# Editing a nanobody against a Sporocytophaga TIGR04076 family protein

The target is a TIGR04076 family protein from Sporocytophaga, or possibly one domain of it. The site lies near its N-terminus, on a group of strands and their adjoining loops.

Target sequence: METTQTYLKEIFATDQGAVYQCDKEGNFLLDFAGQTSAFKFPCFFALRKRINQIDLAKMISNPDTSSDIEIICPCGSNRVFVLNTMEIIQLKDLLNGAKVMMELNSILFERLYRVAV

Starting nanobody: QVQLVESGGGLVQAGGSLRLSCAASGYTISNAKMGWFRQAPGKEREGVAAMDVSSGLVLYADSVKGRFTISRDKGKNTVYLQMDSLKPEDTATYYCAALRVLTLLDSADHWGQGTQVTVSS

In silico complex, binder last:
């Protein structure tokens, strides 16, 4: 039985995860918290927008919150993210870093910006 | 105690081929992320190829894409780097690494001691 390899282009990585482009499927792959999730380009940027809208200052400053958990259900995906405050920071850094790398190097990002408005 | 032991290095003429092996002990590669890195004298260590062993997702440096192929044998707990169409600039010490994140950047938890590859013109 032959093992098929899936070739990725690394866009950005941190100690906690990575973002890749997968041309075979026409999407981004997000590796975070030991799980890899596929996103179409508009849904990837919607996820980034959603994570950046979380009011971390409110979550951190509220000692009465028994669960500092955010639940995110990305568009176009069955994947649900259940994130504590540290994971929110880590995912925010990863997705924002990936966007910066796309802006520096990618005609693809220009096309996605035009589509994702 | 985790050990990664590289083998298969040597001297080869330009255009030739070598196959490197990385045998792991005290560490199971089946669900691991494994990578090959290289360092030539006077240069920074650079990622060459990496694989998520369970899923078959792979990364290659642009300089080796199409010439090098990473593979694995889960039964032998071993990762390989097939190096074809070798060039003198591929001359380096090649290191196997166990990675925390699938990346060609440094995310290694464990390193091998390295094997020398020398490509003569």
């Amino acid at each position: 039985m032959e093992t098929t390899q899936t070739y990725l282009k690394e866009i950005f990585a941190t100690d906690q995860g990575a973002v890749y482009q997968c041309d075979k499927e026409g999407n981004f792959l997000l590796d975070f918290a030991g799980q890899t999730s596929a996103f179409k380009f508009p849904c990837f940027f919607a996820l980034r927008k959603r994570i950046n809208q979380i009011d971390l200052a409110k979550m951190i400053s509220n000692p009465d919150t028994s669960s500092d958990i955010e639940i995110i259900c990305p568009c176009g995906s069955n994947r649900v993210f259940v994130l504590n405050t540290m994971e929110i920071i880590q995912l925010k850094d990863l997705l924002n870093g990936a966007k910066v790398m796309m802006e520096l190097n990618s005609i693809l990002f220009e096309r996605l910006y035009r589509v994702a408005v | 105690q985790v050990q990664l032991v590289e083998s298969g290095g040597g001297l080869v003429q330009a255009g030739g081929s070598l196959r490197l092996s990385c045998a792991a002990s005290g560490y199971t590669i089946s669900n691991a992320k494994m990578g090959w890195f290289r360092q030539a004298p006077g240069k920074e260590r650079e990622g060459v190829a990496a694989m998520d062993v369970s899923s078959g997702l792979v990364l290659y440096a642009d300089s080796v894409k199409g010439r090098f192929t990473i593979s694995r044998d889960k039964g032998k707990n071993t990762v390989y780097l097939q190096m074809d169409s070798l060039k003198p600039e591929d001359t380096a010490t090649y290191y196997c690494a166990a990675l925390r994140v699938l990346t060609l950047l440094d995310s290694a938890d464990h390193w091998g001691q390295g094997t020398q590859v020398t490509v003569s013109s």

Numbering runs sequentially along each chain and follows no antibody scheme. Every structure and every change in binding here comes from computation, not measurement.

In the starting model, the nanobody's CDR2 lies along a target strand, with Gly56 and Val58 making backbone hydrogen bonds to it and Leu57 and Leu59 packing against target Leu8 and its neighbours. CDR3 reaches target Glu10, Gly17 and Tyr20. All edits are to the nanobody, and each mutant is built from and compared with the template, the best design so far.

## Leucine 59 to glutamate

Changing leucine 59 to glutamate sharply decreases predicted affinity. In the template, this CDR2 leucine rests against target Leu8, Glu10 and Tyr20, whereas the mutant has no reliable modelled pose. Glutamate probably sacrifices hydrophobic packing while bringing a negative charge close to that of Glu10.

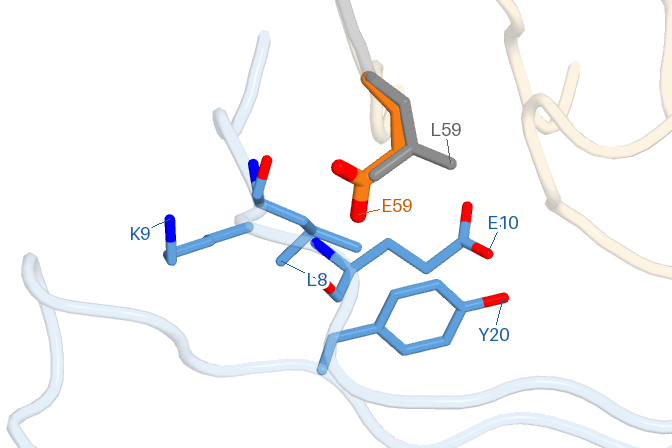
Leucine 59 to glutamate, overlaid on the template's pose, with the old side chain gray, the new one orange and target Leu8, Lys9, Glu10 and Tyr20 blue. Throughout, dashed lines are the polar contacts of just the one model drawn; the description keeps to bonds found in a majority of the models.

## Leucine 102 to phenylalanine

The mutant carrying leucine 102 to phenylalanine is a far poorer predicted binder. Leu102, in CDR3, packs against target Tyr20 and hydrogen bonds to it through its own backbone. The mutant cannot be placed with confidence, perhaps because the larger, rigid ring does not fit at the spacing that bond requires.

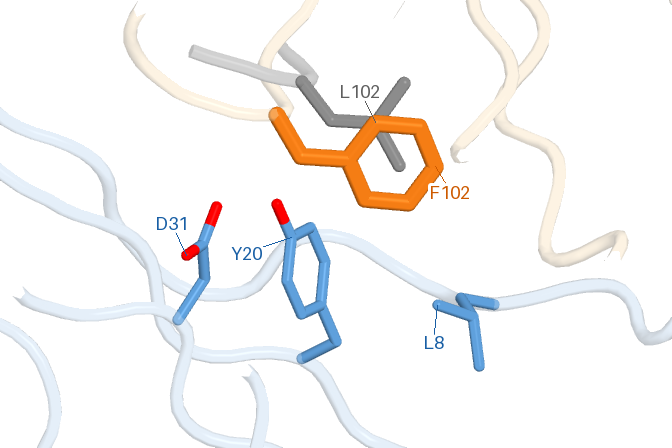
Leucine 102 to phenylalanine, with target Leu8, Tyr20 and Asp31.

## Leucine 59 to histidine

Leucine 59 to histidine is predicted to be very harmful. No dependable pose emerges to show what replaces leucine's packing on target Leu8, Glu10 and Tyr20. Histidine is usually uncharged, so charge repulsion seems not to be the only hazard here: a flat, polar ring may simply match this surface badly.

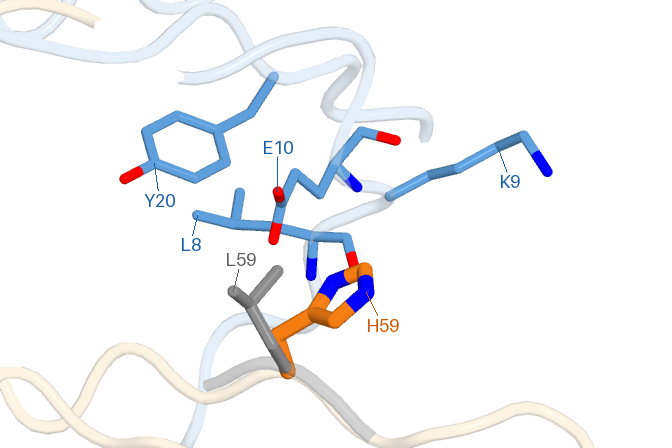
Leucine 59 to histidine, overlaid on the template's pose beside target Leu8, Lys9, Glu10 and Tyr20.

## Valine 58 to isoleucine, threonine 103 to serine and leucine 105 to valine

With valine 58 to isoleucine, threonine 103 to serine and leucine 105 to valine, the nanobody greatly underperforms in silico. In the template, Val58 pairs its backbone with target Thr6 and Leu8 and packs against Gln5 and Tyr7. In CDR3, Thr103 hydrogen bonds to target Glu10, which Leu105 only grazes. Each edit is chemically conservative, yet together they leave the pose uncertain, and this mutant cannot show which is responsible.

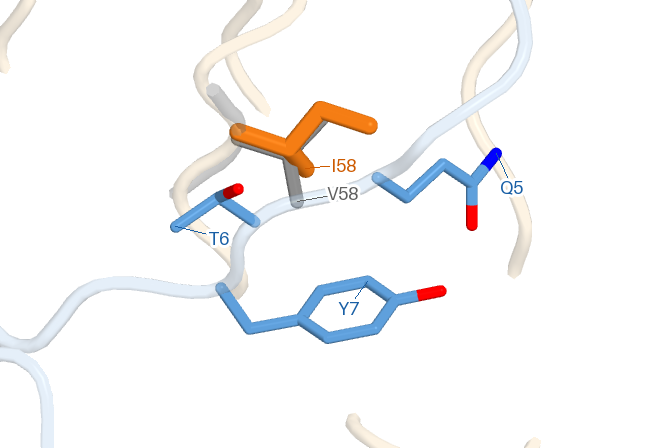
Valine 58 to isoleucine, with target Gln5, Thr6 and Tyr7.

## Serine 107 to arginine

Serine 107 to arginine increases predicted affinity. The CDR3 serine has no lasting contact with the target, but the long, positively charged arginine forms a salt bridge with Asp15 in a target loop. Elsewhere, nanobody Arg72 comes to rest on target Glu2, while nanobody Tyr60 loses its hydrogen bond to target Gln5. The salt bridge is the likeliest source of the gain, since it puts an idle position to use. This mutant becomes the template.

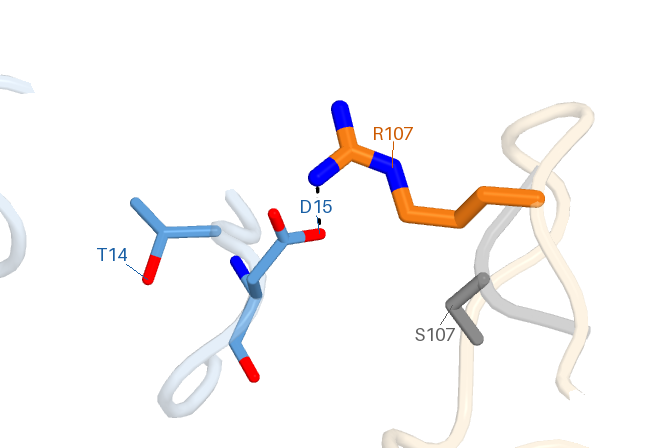
Serine 107 to arginine, with target Thr14 and Asp15.

## Valine 101 to histidine

Valine 101 to histidine is predicted to diminish binding severely. Val101, in CDR3, sits against target Gly17, and the mutant finds no convincing pose. Because glycine has no side chain, its partner lies close to the target backbone, where a polar ring may fit less well than a compact aliphatic group.

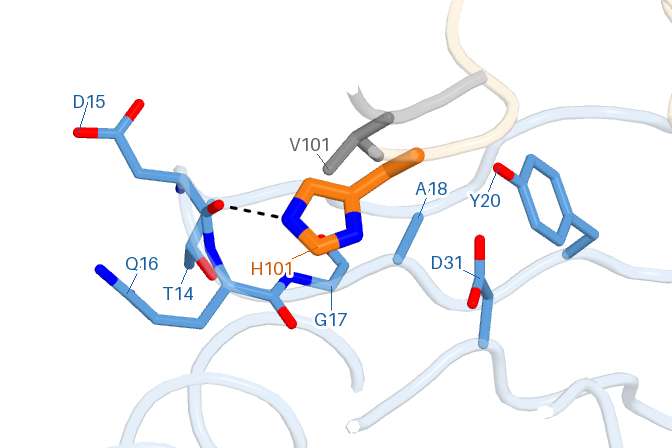
Valine 101 to histidine, with target residues including Asp15, Gly17 and Tyr20.

## Leucine 59 to histidine, with Arg107 present

Made on the template that carries Arg107, leucine 59 to histidine again gives a much poorer predicted binder. The pose is once more unresolved. The added salt bridge apparently cannot compensate for disturbing the packing on target Leu8, Glu10 and Tyr20.

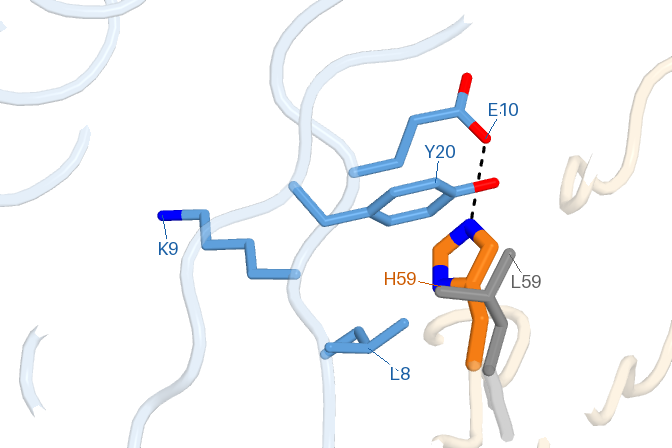
Leucine 59 to histidine, with target Leu8, Lys9, Glu10 and Tyr20.

## Leucine 102 to isoleucine

With leucine 102 to isoleucine, predicted affinity decreases. Isoleucine keeps both the packing and the backbone hydrogen bond with target Tyr20. Nanobody Leu59 gains contact with target Lys9 and nanobody Tyr60 recovers its bond to target Gln5, while nanobody Arg72 leaves target Glu2. These contacts do not clearly explain the loss, though branching nearer the backbone may make the fit less comfortable.

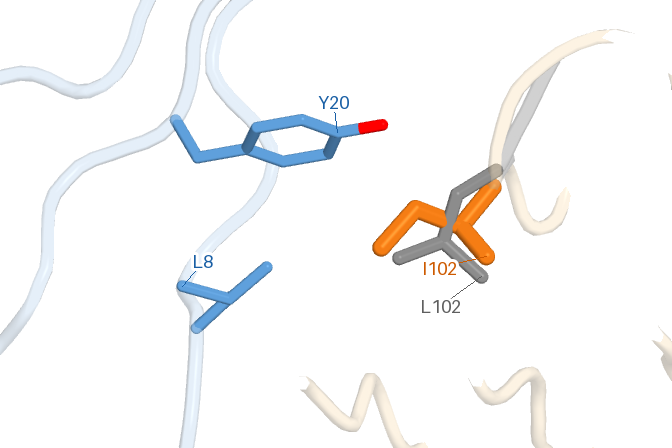
Leucine 102 to isoleucine, with target Leu8 and Tyr20.

## Valine 58 to methionine, valine 101 to glutamine and threonine 103 to lysine

Combining valine 58 to methionine, valine 101 to glutamine and threonine 103 to lysine is predicted to be highly harmful. The original residues contact the target's paired strand, Gly17 and Glu10, respectively, and all are replaced by longer side chains. Lysine might seem a natural partner for Glu10, but there is no trustworthy pose to support such a bridge. Crowding is plausible, although it cannot be traced to any one edit.

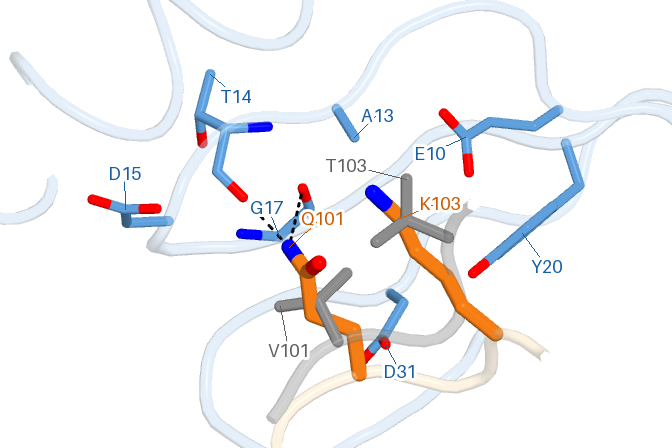
Valine 101 to glutamine and threonine 103 to lysine, with target residues including Glu10, Gly17 and Tyr20.

## Valine 101 to asparagine, leucine 102 to phenylalanine and arginine 107 to lysine

A mutant with valine 101 to asparagine, leucine 102 to phenylalanine and arginine 107 to lysine underperforms by a wide margin in silico. In the template these positions engage target Gly17, Tyr20 and Asp15, while the mutant's placement is uncertain. Phe102 was very damaging alone on an earlier template and could suffice here, so little can be concluded about asparagine or lysine.

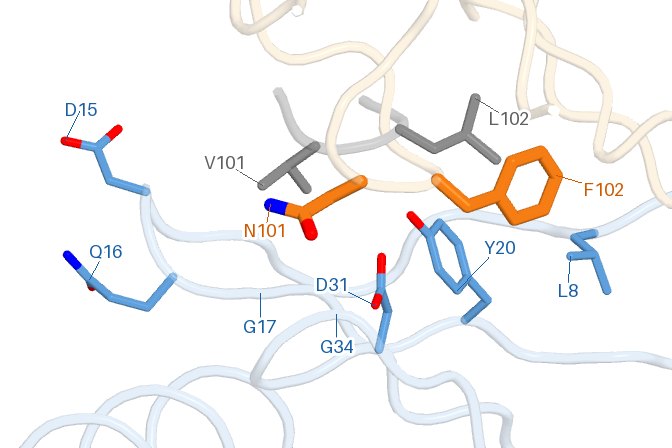
Leucine 102 to phenylalanine and valine 101 to asparagine, with target residues including Leu8, Gly17 and Tyr20.

## Alanine 32 to glycine, methionine 51 to glutamate and valine 101 to isoleucine

Together, alanine 32 to glycine, methionine 51 to glutamate and valine 101 to isoleucine are predicted to boost binding. Position 32, in CDR1, makes no consistent target contact before or after. In CDR2, Glu51 keeps methionine's packing on target Gln5 and adds a hydrogen bond, a natural pairing of carboxylate and amide. Ile101 stays against target Gly17, retaining valine's branched, nonpolar character with one more carbon. Nanobody Arg72 loses its contact with target Glu2.

The new bond or fuller packing could account for the gain, but no edit is tested alone. All three join Arg107 in the template.

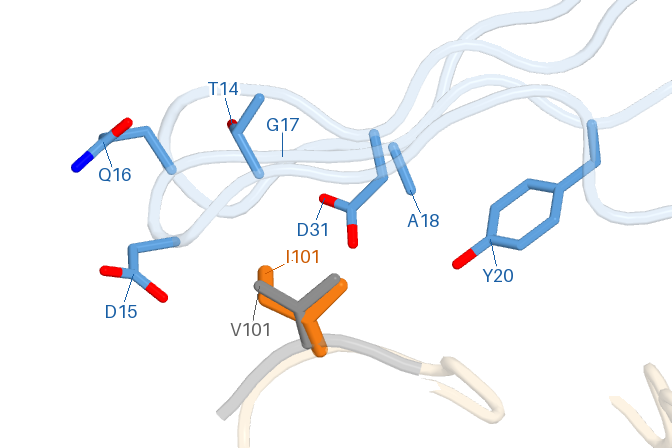
Valine 101 to isoleucine, with target residues including Asp15, Gly17 and Tyr20.

## Leucine 59 to arginine

Leucine 59 to arginine causes a steep decrease in predicted affinity. A positive charge could in principle pair with target Glu10, yet no credible pose results. With both charges faring badly, leucine's value probably lies in its nonpolar fit against target Leu8, Tyr20 and the carbon stem of Glu10.

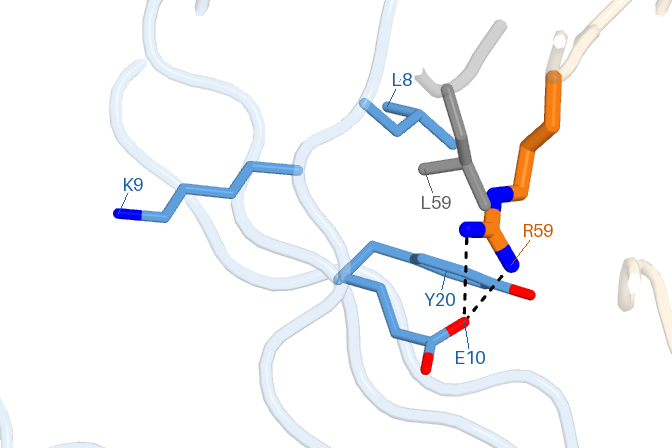
Leucine 59 to arginine, with target Leu8, Lys9, Glu10 and Tyr20.

## Threonine 103 to phenylalanine

Changing threonine 103 to phenylalanine yields a far poorer predicted binder. Threonine hydrogen bonds to target Glu10, whereas phenylalanine has no hydroxyl and is much bulkier. The mutant lacks a well-defined pose, so the lost bond, crowding or both may be at work.

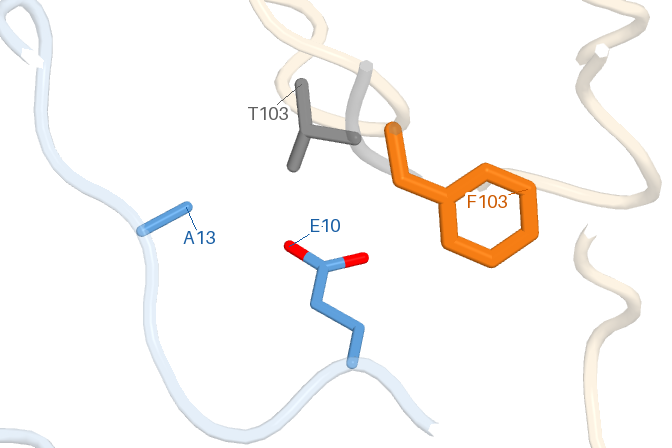
Threonine 103 to phenylalanine, overlaid on the template's pose beside target Glu10 and Ala13.

## Valine 58 to methionine, arginine 100 to tyrosine and leucine 104 to lysine

Valine 58 to methionine, arginine 100 to tyrosine and leucine 104 to lysine are jointly predicted to diminish binding greatly. Besides the strand pairing at Val58, the template has CDR3 hydrogen bonds from Arg100 to the backbone of target Asp15 and from the backbone of Leu104 to target Glu10. None can be assessed in the mutant, whose pose is unreliable. Met58 has now appeared in two large losses, but always in company, so its own effect is unknown.

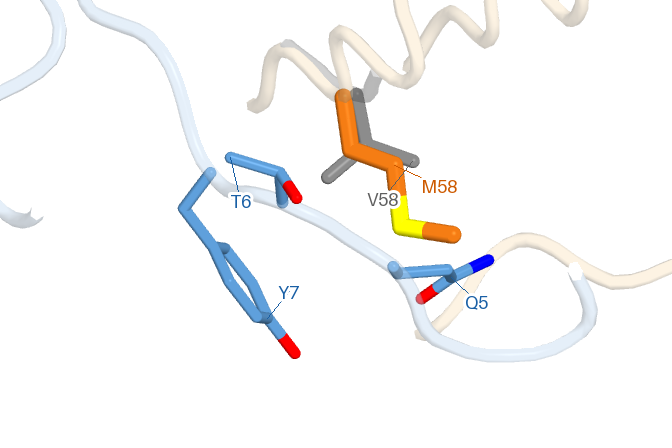
Valine 58 to methionine, overlaid on the template's pose beside target Gln5, Thr6 and Tyr7.

## Valine 58 to isoleucine

On its own, valine 58 to isoleucine underperforms the template in silico. Isoleucine preserves the backbone bonds with target Thr6 and Leu8 and the packing on Gln5 and Tyr7. However, the backbone of nanobody framework residue Ile70 loses its hydrogen bond to target Gln5. The extra carbon may nudge Gln5 aside, an example of how an edit can keep its own contacts yet cost a neighbour's.

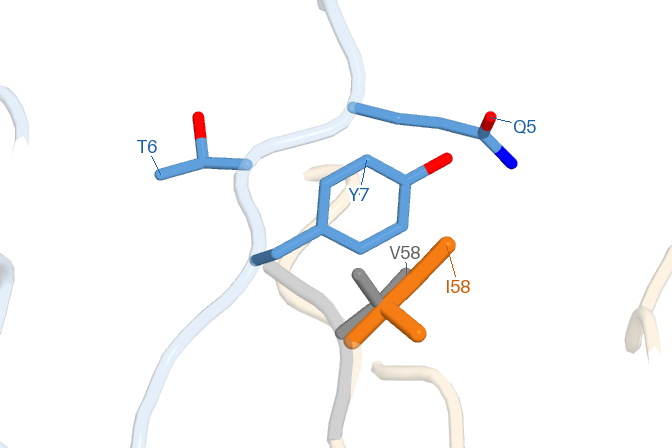
Valine 58 to isoleucine, beside target Gln5, Thr6 and Tyr7.

## Leucine 105 to glycine

Leucine 105 to glycine makes a better predicted binder. In the current template, this CDR3 leucine lies against target Ala13, while glycine only brushes target Glu10. Nanobody Arg107 now gains a hydrogen bond to the backbone of Ala13. Removing the side chain may give the arginine room, or let the loop bend closer to the target. Gly105 is carried into the template.

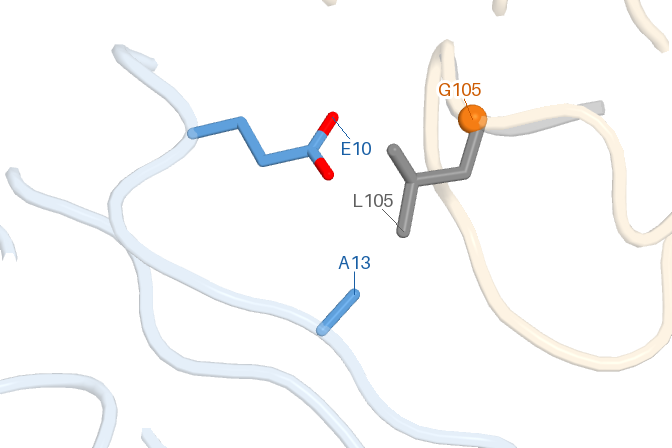
Leucine 105 to glycine, with target Glu10 and Ala13.

## Leucine 59 to phenylalanine

Leucine 59 to phenylalanine is predicted to be severely harmful. Although the ring offers a nonpolar surface to target Leu8 and Tyr20, the mutant settles into no reliable pose. Hydrophobicity alone thus seems insufficient, and leucine's size and shape probably matter too.

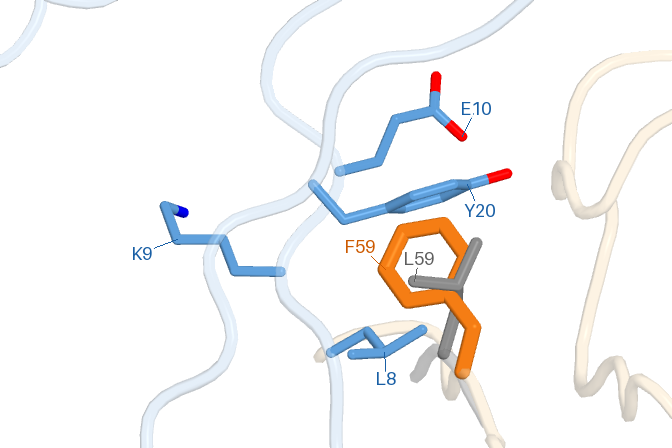
Leucine 59 to phenylalanine, with target Leu8, Lys9, Glu10 and Tyr20.

## The resulting design

The best design carries alanine 32 to glycine, methionine 51 to glutamate, valine 101 to isoleucine, leucine 105 to glycine and serine 107 to arginine. It far outperforms the starting nanobody in silico, and its interface is modelled with confidence.

Final nanobody: QVQLVESGGGLVQAGGSLRLSCAASGYTISNGKMGWFRQAPGKEREGVAAEDVSSGLVLYADSVKGRFTISRDKGKNTVYLQMDSLKPEDTATYYCAALRILTLGDRADHWGQGTQVTVSS

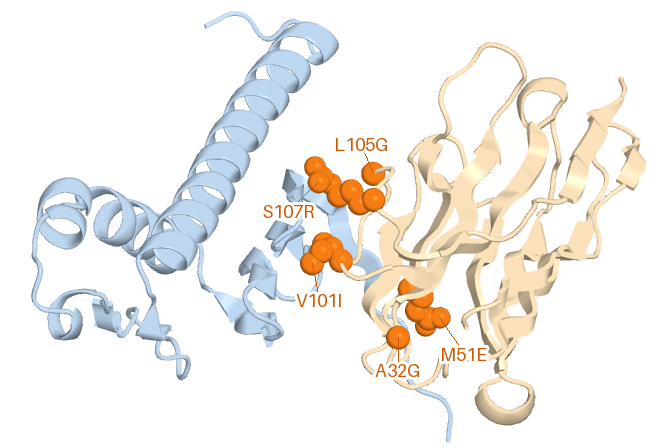
The whole final complex, with the target pale blue, the nanobody pale orange and the side chains that differ from the start as orange spheres.

## What this target wants from a binder

The predictions favor a closely fitted aliphatic core. In CDR2, Gly56 and Val58 pair with the target strand at Thr6 and Leu8, while Leu57 packs on target Thr6, Leu8 and Leu29. Nanobody Leu59 and Leu102 both meet target Tyr20. Leucine is preferred to every alternative tried at those two positions, and even isoleucine lowers predicted affinity at 58 and 102. In CDR3, the models favor valine or isoleucine at 101 against target Gly17, and the small, hydroxyl-bearing Thr103, which joins the Leu104 backbone in bonding to target Glu10.

Around this core, predicted gains come with new polar contacts. Arginine at 107 reaches target Asp15, whose backbone also bonds to nanobody Arg100, and glycine at 105 appears to let Arg107 reach target Ala13. Glutamate at 51 bonds to target Gln5, though its separate benefit is untested.

The predictions argue against charges or rings at nanobody position 59, rings at 101 through 103, and added bulk at 58. They favor keeping the shape of the core and adding contacts at its edges.